User: The starting design is an antibody Fv against a YD repeat-containing protein from Glycomycetaceae.

Target: MTWTWHFTDASGEPVEAPEGGDHSNQGDAESWLGEIWRDLAEEGAVMAILKEDDRTEYEMPLTSPE

Starting design: VH: QVQLVQSGAEVKKPGASVKVSCKAFGYTFTLRDIHWVRQAPGQGLEWVGWIYPKDGETNYAQKFQGRVTMTRDTSISTAYMELSRLRSDDTAVYYCARGDGFIIRFDIWGQGTMVTVSS VL: DIQMTQSPSSVSASVGDRVTIACRASESVDIQLNWYQQRPGKAPQLLIYAAYRLYSGVPSRFSGSGSGTDFTLTINSLQPEDFATYYCQQGYSYPFTFGGGTKLEIK

The predicted pose of the binder on its target:
Amino acid sequence: MTWTWHFTDASGEPVEAPEGGDHSNQGDAESWLGEIWRDLAEEGAVMAILKEDDRTEYEMPLTSPE
Amino acid sequence: QVQLVQSGAEVKKPGASVKVSCKAFGYTFTLRDIHWVRQAPGQGLEWVGWIYPKDGETNYAQKFQGRVTMTRDTSISTAYMELSRLRSDDTAVYYCARGDGFIIRFDIWGQGTMVTVSS
Amino acid sequence: DIQMTQSPSSVSASVGDRVTIACRASESVDIQLNWYQQRPGKAPQLLIYAAYRLYSGVPSRFSGSGSGTDFTLTINSLQPEDFATYYCQQGYSYPFTFGGGTKLEIK
Repeated sequence: MTWTWHFTDASGEPVEAPEGGDHSNQGDAESWLGEIWRDLAEEGAVMAILKEDDRTEYEMPLTSPE
Repeated sequence: QVQLVQSGAEVKKPGASVKVSCKAFGYTFTLRDIHWVRQAPGQGLEWVGWIYPKDGETNYAQKFQGRVTMTRDTSISTAYMELSRLRSDDTAVYYCARGDGFIIRFDIWGQGTMVTVSS
Repeated sequence: DIQMTQSPSSVSASVGDRVTIACRASESVDIQLNWYQQRPGKAPQLLIYAAYRLYSGVPSRFSGSGSGTDFTLTINSLQPEDFATYYCQQGYSYPFTFGGGTKLEIK
């Protein structure tokens, strides 16, 4: 089973994930996003969608804490 | 293996400054926040602030604003925390911890640096 | 600042027991709640993140639950190595804050 991230901009259009977006477990997928989420936000990504194969585990906004 | 290694214990007088180092191993230093958390003897944990090593951006807890400075040297994968105008209630173990910017969690911790402030 | 209140402050239990530790936030932290274990003389170690997700390598006898303001850490079948102080921590808003800790002692 493969854990993947999918990203969309404010218009709902896909933002391409950089290399290394496929993971064998959820914790590694989440750790990888921690390394690159700022770069994705600078490219216009506003939503991150975590999937296990075709199943959506969750969706969340790409925002820093307030 | 991922680890954070901190500088050794310090004994300081009130009014002095201390600079603690935190060297990172086993991951891309520039891409993860480094947080500083302190623990007074027999007490709980208190967040001091973070630095993002790629660009040096910082965020400090309000109670340390004006007394704490966090810096880094990316050429040696090392973060620093300097605390000035020390007083006795700054006596604590100071930890660095690797953060995860998106879901705030501290997954790797340094061994801690005891800073003792006494006359 | 979001205040994090842990209860109980200490608990004595026997090996094999089930132990439950509570953490309450003064305002909602959604699921941005983590649990740490700190053994005497050691740095804290991450156990649970995002309220209920088990960190890599943590034994399955640990579990977390809750959202918003009320959170629980549960240890099923307590082991001798589980003697430690446990802290919750919110990552929702600055400054990030920790609970006061719960010390777990074996009877």

How does it sit?

Expert: Heavy-chain Phe102, in CDR-H3, nestles among target Leu33, Trp37, Met60, Pro61 and Leu62. Along a target helix, heavy-chain Leu31 and Arg32 meet Glu35, while heavy-chain Asp33 and Tyr52 engage Arg38. The light chain reaches target Glu30, the strand residues Glu57 and Tyr58, and the loop residue Pro65. Numbering is sequential along each chain.

All structures and outcomes here come from computed predictions, not measurements.

User: Would glutamate in place of heavy-chain Tyr52, with tryptophan in place of light-chain Tyr94, bind less well than the start?

Expert: Yes, it is predicted to bind less well. Tyr52, in CDR-H2, lies against target Arg38, and Tyr94, in CDR-L3, against target Pro65. The variant cannot be placed reliably, so its contacts are unknown and neither mutation can be singled out.

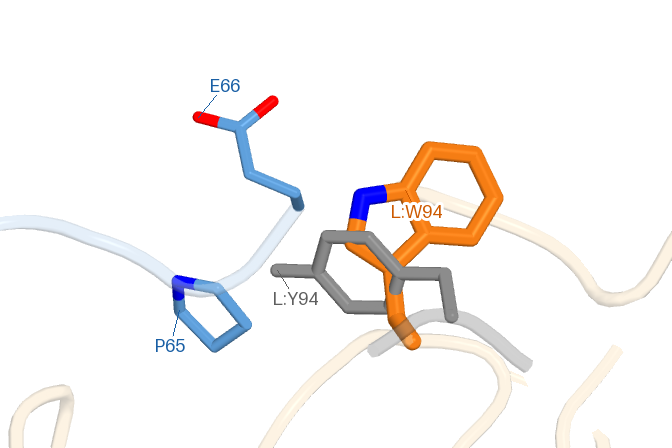
Tryptophan in place of light-chain Tyr94, overlaid on the earlier pose near target Pro65 and Glu66, with the old side chain gray, the new orange and the target's residues blue. Only one of the repeated predictions is pictured each time, with dashes for its possible hydrogen bonds; the text counts only contacts that most of the models share.

User: Does tryptophan in place of heavy-chain Tyr52, with histidine in place of light-chain Tyr49, enhance binding?

Expert: No, it reduces predicted binding. Framework residue Tyr49 touches and hydrogen-bonds to target Glu30. The shorter histidine may not reach, and tryptophan may crowd target Arg38, but the pose is too uncertain to tell.

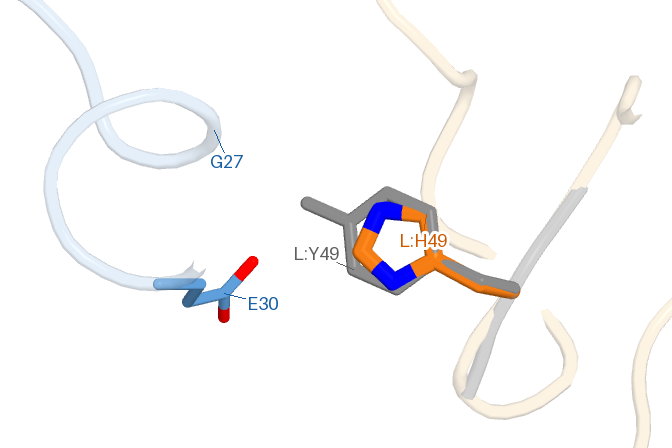
Histidine in place of light-chain Tyr49, overlaid on the earlier pose near target Gly27 and Glu30.

User: Would one anticipate weaker binding with arginine in place of heavy-chain Asp100 and isoleucine in place of light-chain Ser93?

Expert: Yes, weaker binding is expected. Asp100, in CDR-H3, grazes target Glu30, Ser31 and Gly34, while Ser93, in CDR-L3, brushes target Pro65 and Glu66. Both replacements are bulkier, but without a dependable pose these faint contacts do not explain the loss.

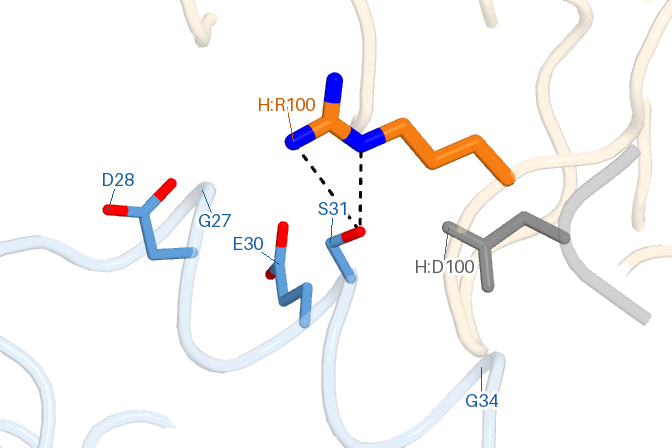
Arginine in place of heavy-chain Asp100, with target Gly27, Asp28, Glu30, Ser31 and Gly34.

User: Would phenylalanine in place of heavy-chain Arg32, with lysine in place of light-chain Arg53, bind less well?

Expert: Yes, less well in the prediction. Arg32, in CDR-H1, forms a salt bridge with target Glu35 and hydrogen-bonds to the backbone of target Ser31. A phenyl ring can do neither. Arg53, in CDR-L2, pairs with target Glu57, and lysine keeps that charge. The variant's own placement is unresolved.

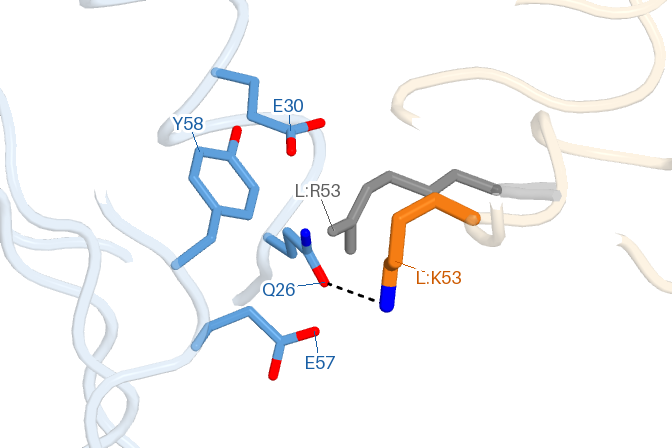
Lysine in place of light-chain Arg53, with target Gln26, Glu30, Glu57 and Tyr58.

User: Does valine in place of heavy-chain Gly101, with leucine in place of heavy-chain Phe102, enhance binding?

Expert: No, computed binding falls, so the start remains the current lead. Leucine may fill Phe102's hydrophobic patch less fully, and valine may strain the loop where glycine skims target Trp37 and Pro65. There is no trustworthy pose to check either idea.

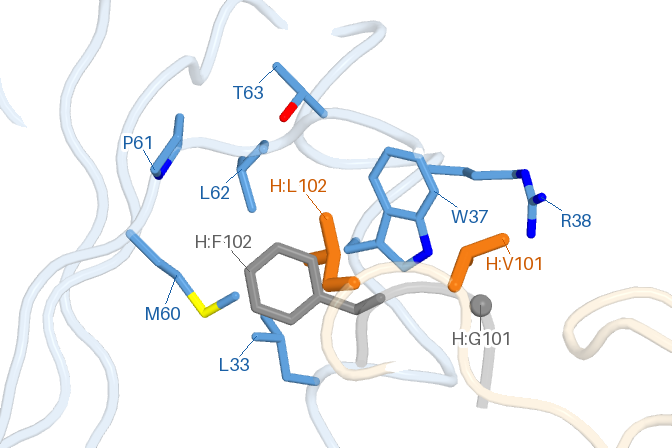
Valine and leucine in place of heavy-chain Gly101 and Phe102, with target residues including Leu33, Trp37, Met60 and Leu62.

User: Would one anticipate weaker binding with leucine in place of heavy-chain Ile103 and asparagine in place of heavy-chain Ile104?

Expert: No, better binding is predicted, and this becomes the current lead. In CDR-H3, Ile103 only grazes target Tyr58, whereas leucine rests against target Met60. Asparagine gives up most of Ile104's contact with target Pro65.

Elsewhere, light-chain Gln32 also meets Met60, heavy-chain Arg32 loses its bond to target Ser31, and light-chain Arg53 loses its packing against Tyr58. Covering the hydrophobic methionine may outweigh those losses, though the trial isolates neither mutation.

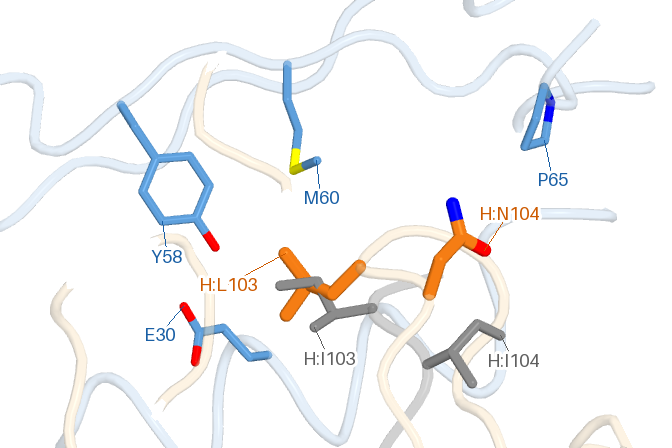
Leucine and asparagine in place of heavy-chain Ile103 and Ile104, with target Glu30, Tyr58, Met60 and Pro65.

User: Would arginine in place of heavy-chain Leu31, with serine in place of heavy-chain Trp50, bind less well than the current lead?

Expert: No, it is predicted to bind about as well, and is not kept. Arginine retains the CDR-H1 contact with target Glu35 and adds a salt bridge to target Asp39. In CDR-H2, serine loses Trp50's faint touch on target Arg38. The effects may be small or may cancel.

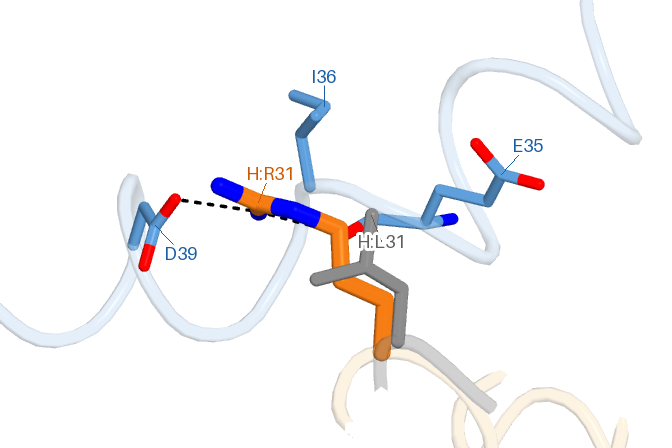
Arginine in place of heavy-chain Leu31, with target Glu35, Ile36 and Asp39.

User: Does glutamate in place of heavy-chain Tyr52 enhance binding on its own?

Expert: No, it reduces modelled binding. Glutamate still lies against target Arg38 and even adds a salt bridge. Tyrosine's flat ring may suit that arginine better than another acid does, with heavy-chain Asp33 already nearby.

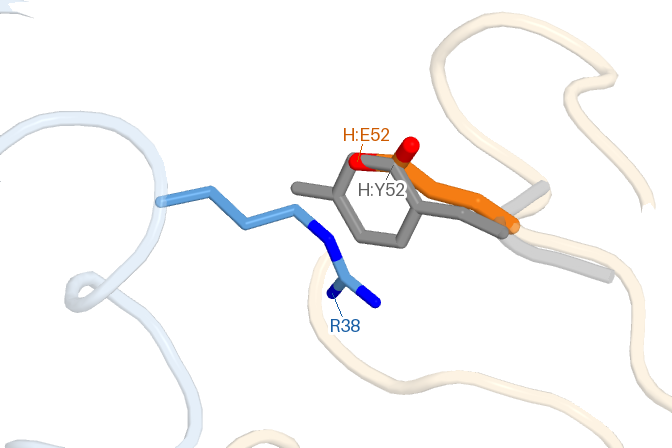
Glutamate in place of heavy-chain Tyr52, with target Arg38.

User: Would one anticipate weaker binding with lysine in place of heavy-chain Leu31?

Expert: No, comparable binding is expected, and leucine stays. Both lean on target Glu35, and lysine forms no salt bridge, so the added charge seems to offer little.

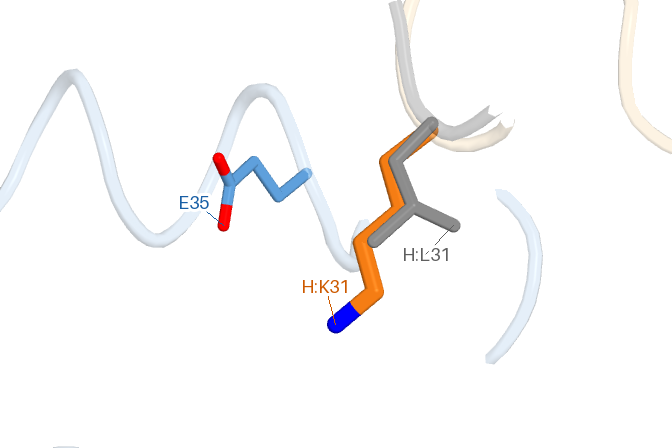
Lysine in place of heavy-chain Leu31, with target Glu35.

User: Would glutamate in place of light-chain Tyr94 bind less well?

Expert: No, about as well by prediction, and tyrosine stays. Light-chain residues 94 and Phe96 both lose their hold on target Pro65. Light-chain Tyr92 takes up that contact and makes a backbone hydrogen bond to target Ser64, which may compensate.

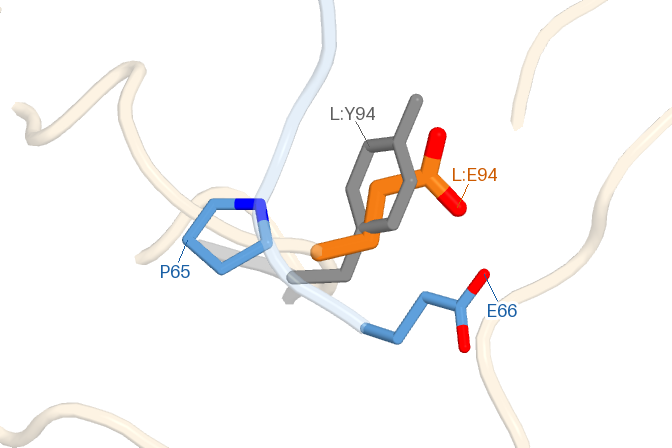
Glutamate in place of light-chain Tyr94, with target Pro65 and Glu66.

User: Does lysine in place of light-chain Arg53 enhance binding by itself?

Expert: No, predicted binding is essentially unaltered, and the current lead stands. Both residues hydrogen-bond to target Gln26 and pair with target Glu57, which lysine also lies against. This hints that phenylalanine at heavy-chain position 32 drives the earlier paired loss, although that trial has a different background.

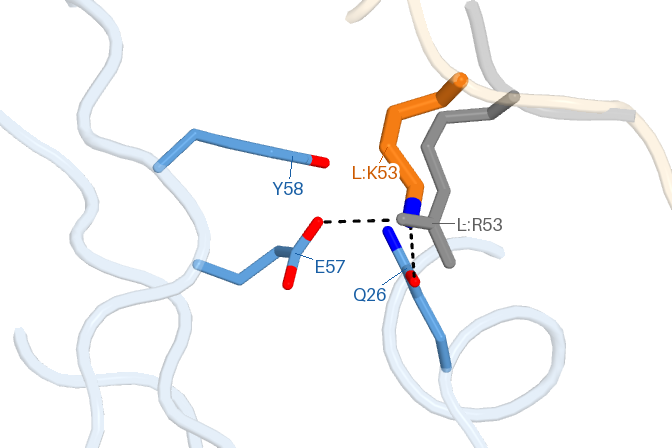
Lysine in place of light-chain Arg53, with target Gln26, Glu57 and Tyr58.

User: Would one anticipate weaker binding with asparagine in place of heavy-chain Arg32 and aspartate in place of heavy-chain Tyr52?

Expert: Yes, far weaker binding is expected. In the current lead, Arg32 only skims target Ser31, Gly34 and Glu35, while Tyr52 supports target Arg38. Losing the ring is a plausible cause, but the pose is uncertain and asparagine may contribute.

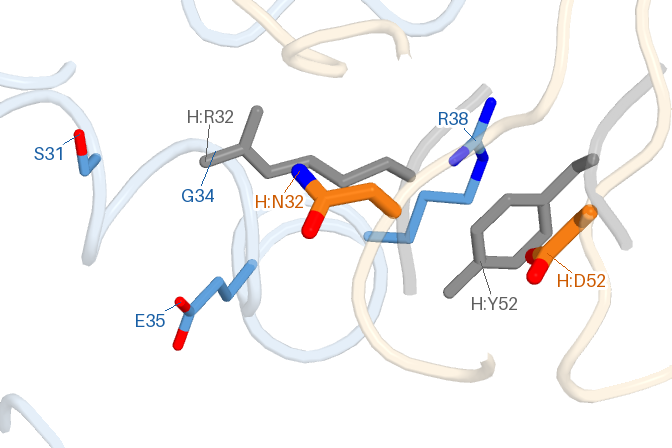
Asparagine and aspartate in place of heavy-chain Arg32 and Tyr52, with target Ser31, Gly34, Glu35 and Arg38.

User: Would arginine in place of heavy-chain Trp50, with tryptophan in place of light-chain Tyr92, bind less well?

Expert: No, computed binding is about the same, and neither is kept. Arginine replaces a faint contact with a like charge near target Arg38. Tryptophan brushes target Pro65, as tyrosine does, plus target Pro61 and Glu66. Both positions may be too peripheral to matter much.

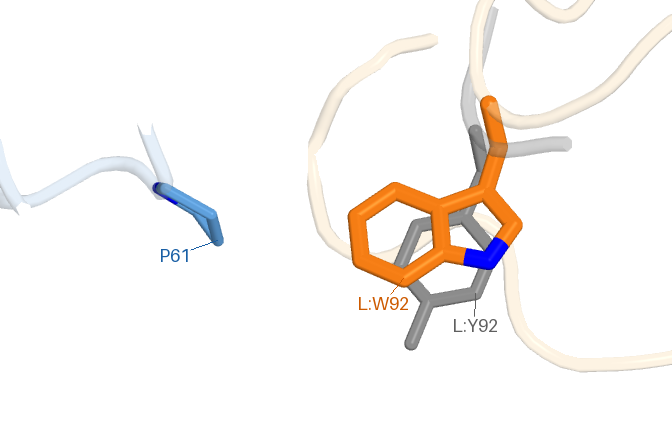
Tryptophan in place of light-chain Tyr92, with target Pro61.

User: Does threonine in place of light-chain Arg53 enhance binding?

Expert: Yes, it greatly enhances predicted binding and becomes the current lead. Threonine gives up the hydrogen bond to target Gln26 and the salt bridge to target Glu57, scarcely reaching either. However, light-chain Ala50 now rests on target Tyr58, and light-chain Tyr52 hydrogen-bonds to Glu57's backbone. A short side chain may let CDR-L2 settle against the strand in a way arginine and lysine do not.

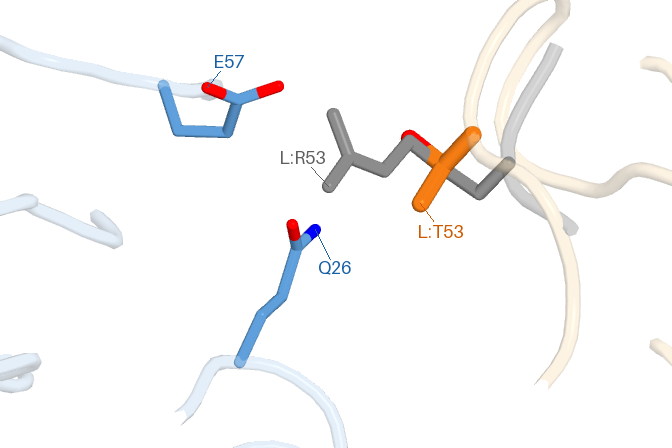
Threonine in place of light-chain Arg53, with target Gln26 and Glu57.

User: Would one anticipate weaker binding with arginine in place of heavy-chain Tyr52?

Expert: Yes, much weaker binding is predicted, so tyrosine stays. The mutation removes the ring lying against target Arg38 and introduces a charge that could repel it, though no reliable pose confirms this.

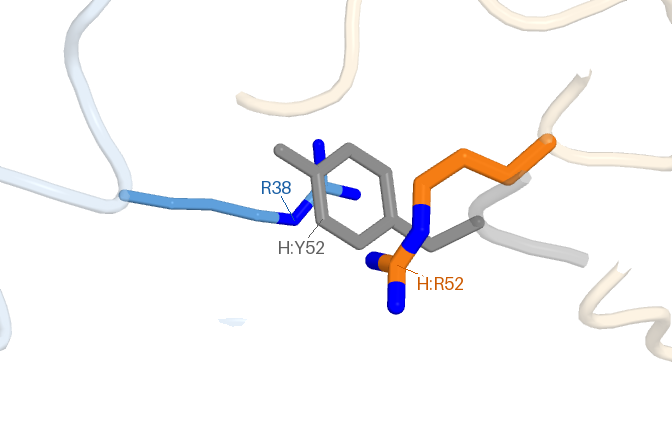
Arginine in place of heavy-chain Tyr52, with target Arg38.

User: Would histidine in place of heavy-chain Arg32, with serine in place of light-chain Thr53, bind less well?

Expert: No, it is predicted to bind better, and both are kept. Two glancing contacts become hydrogen bonds: histidine to target Glu35 and serine to target Gln26. Light-chain Tyr94 also gains a backbone-to-backbone bond with target Glu66. Compact polar groups may fit these helical sites better, but neither mutation can take sole credit.

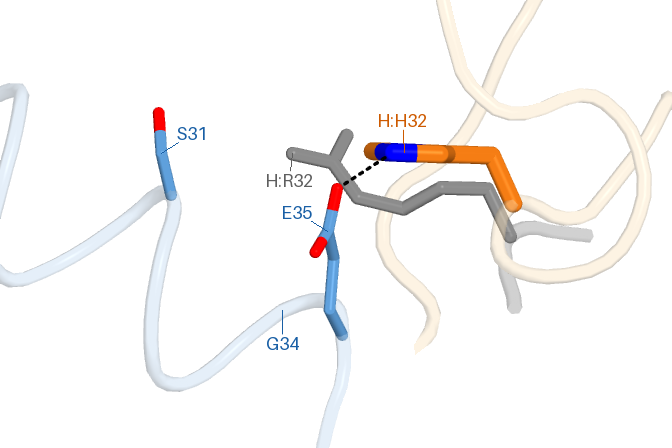
Histidine in place of heavy-chain Arg32, with target Ser31, Gly34 and Glu35.

User: Which design ranks best overall?

Expert: The one with heavy-chain His32, Leu103 and Asn104 and light-chain Ser53. It is predicted to bind far better than the start, with moderate confidence in its modelled interface.

Final design: VH: QVQLVQSGAEVKKPGASVKVSCKAFGYTFTLHDIHWVRQAPGQGLEWVGWIYPKDGETNYAQKFQGRVTMTRDTSISTAYMELSRLRSDDTAVYYCARGDGFLNRFDIWGQGTMVTVSS VL: DIQMTQSPSSVSASVGDRVTIACRASESVDIQLNWYQQRPGKAPQLLIYAAYSLYSGVPSRFSGSGSGTDFTLTINSLQPEDFATYYCQQGYSYPFTFGGGTKLEIK

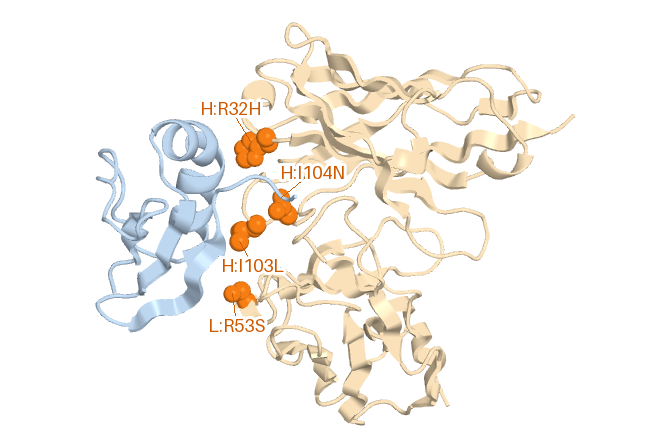
The whole final complex, with the target pale blue, the binder pale orange and side chains that differ from the start as orange spheres.

User: What does this target want from a binder?

Expert: The predictions favor a hydrophobic center, with aromatic heavy-chain Phe102 against target Trp5, Leu33, Trp37 and Leu62, and heavy-chain Leu103 joining light-chain Ile31 and Gln32 around target Met60. On the helix, they favor heavy-chain Tyr52 and acidic Asp33 at target Arg38, and a hydrogen-bonding residue at heavy-chain position 32 for target Glu35.

In the light chain, they favor a small hydroxyl side chain at position 53 and retain Tyr49 for target Gln26 and Glu30. Light-chain Tyr94 and Phe96 cover target Pro65, though position 94 tolerates glutamate.

They argue against long basic residues at light-chain position 53, charged replacements for heavy-chain Tyr52, and enlarging heavy-chain Gly101 while shrinking Phe102. Close fit appears to count for more here than extra salt bridges.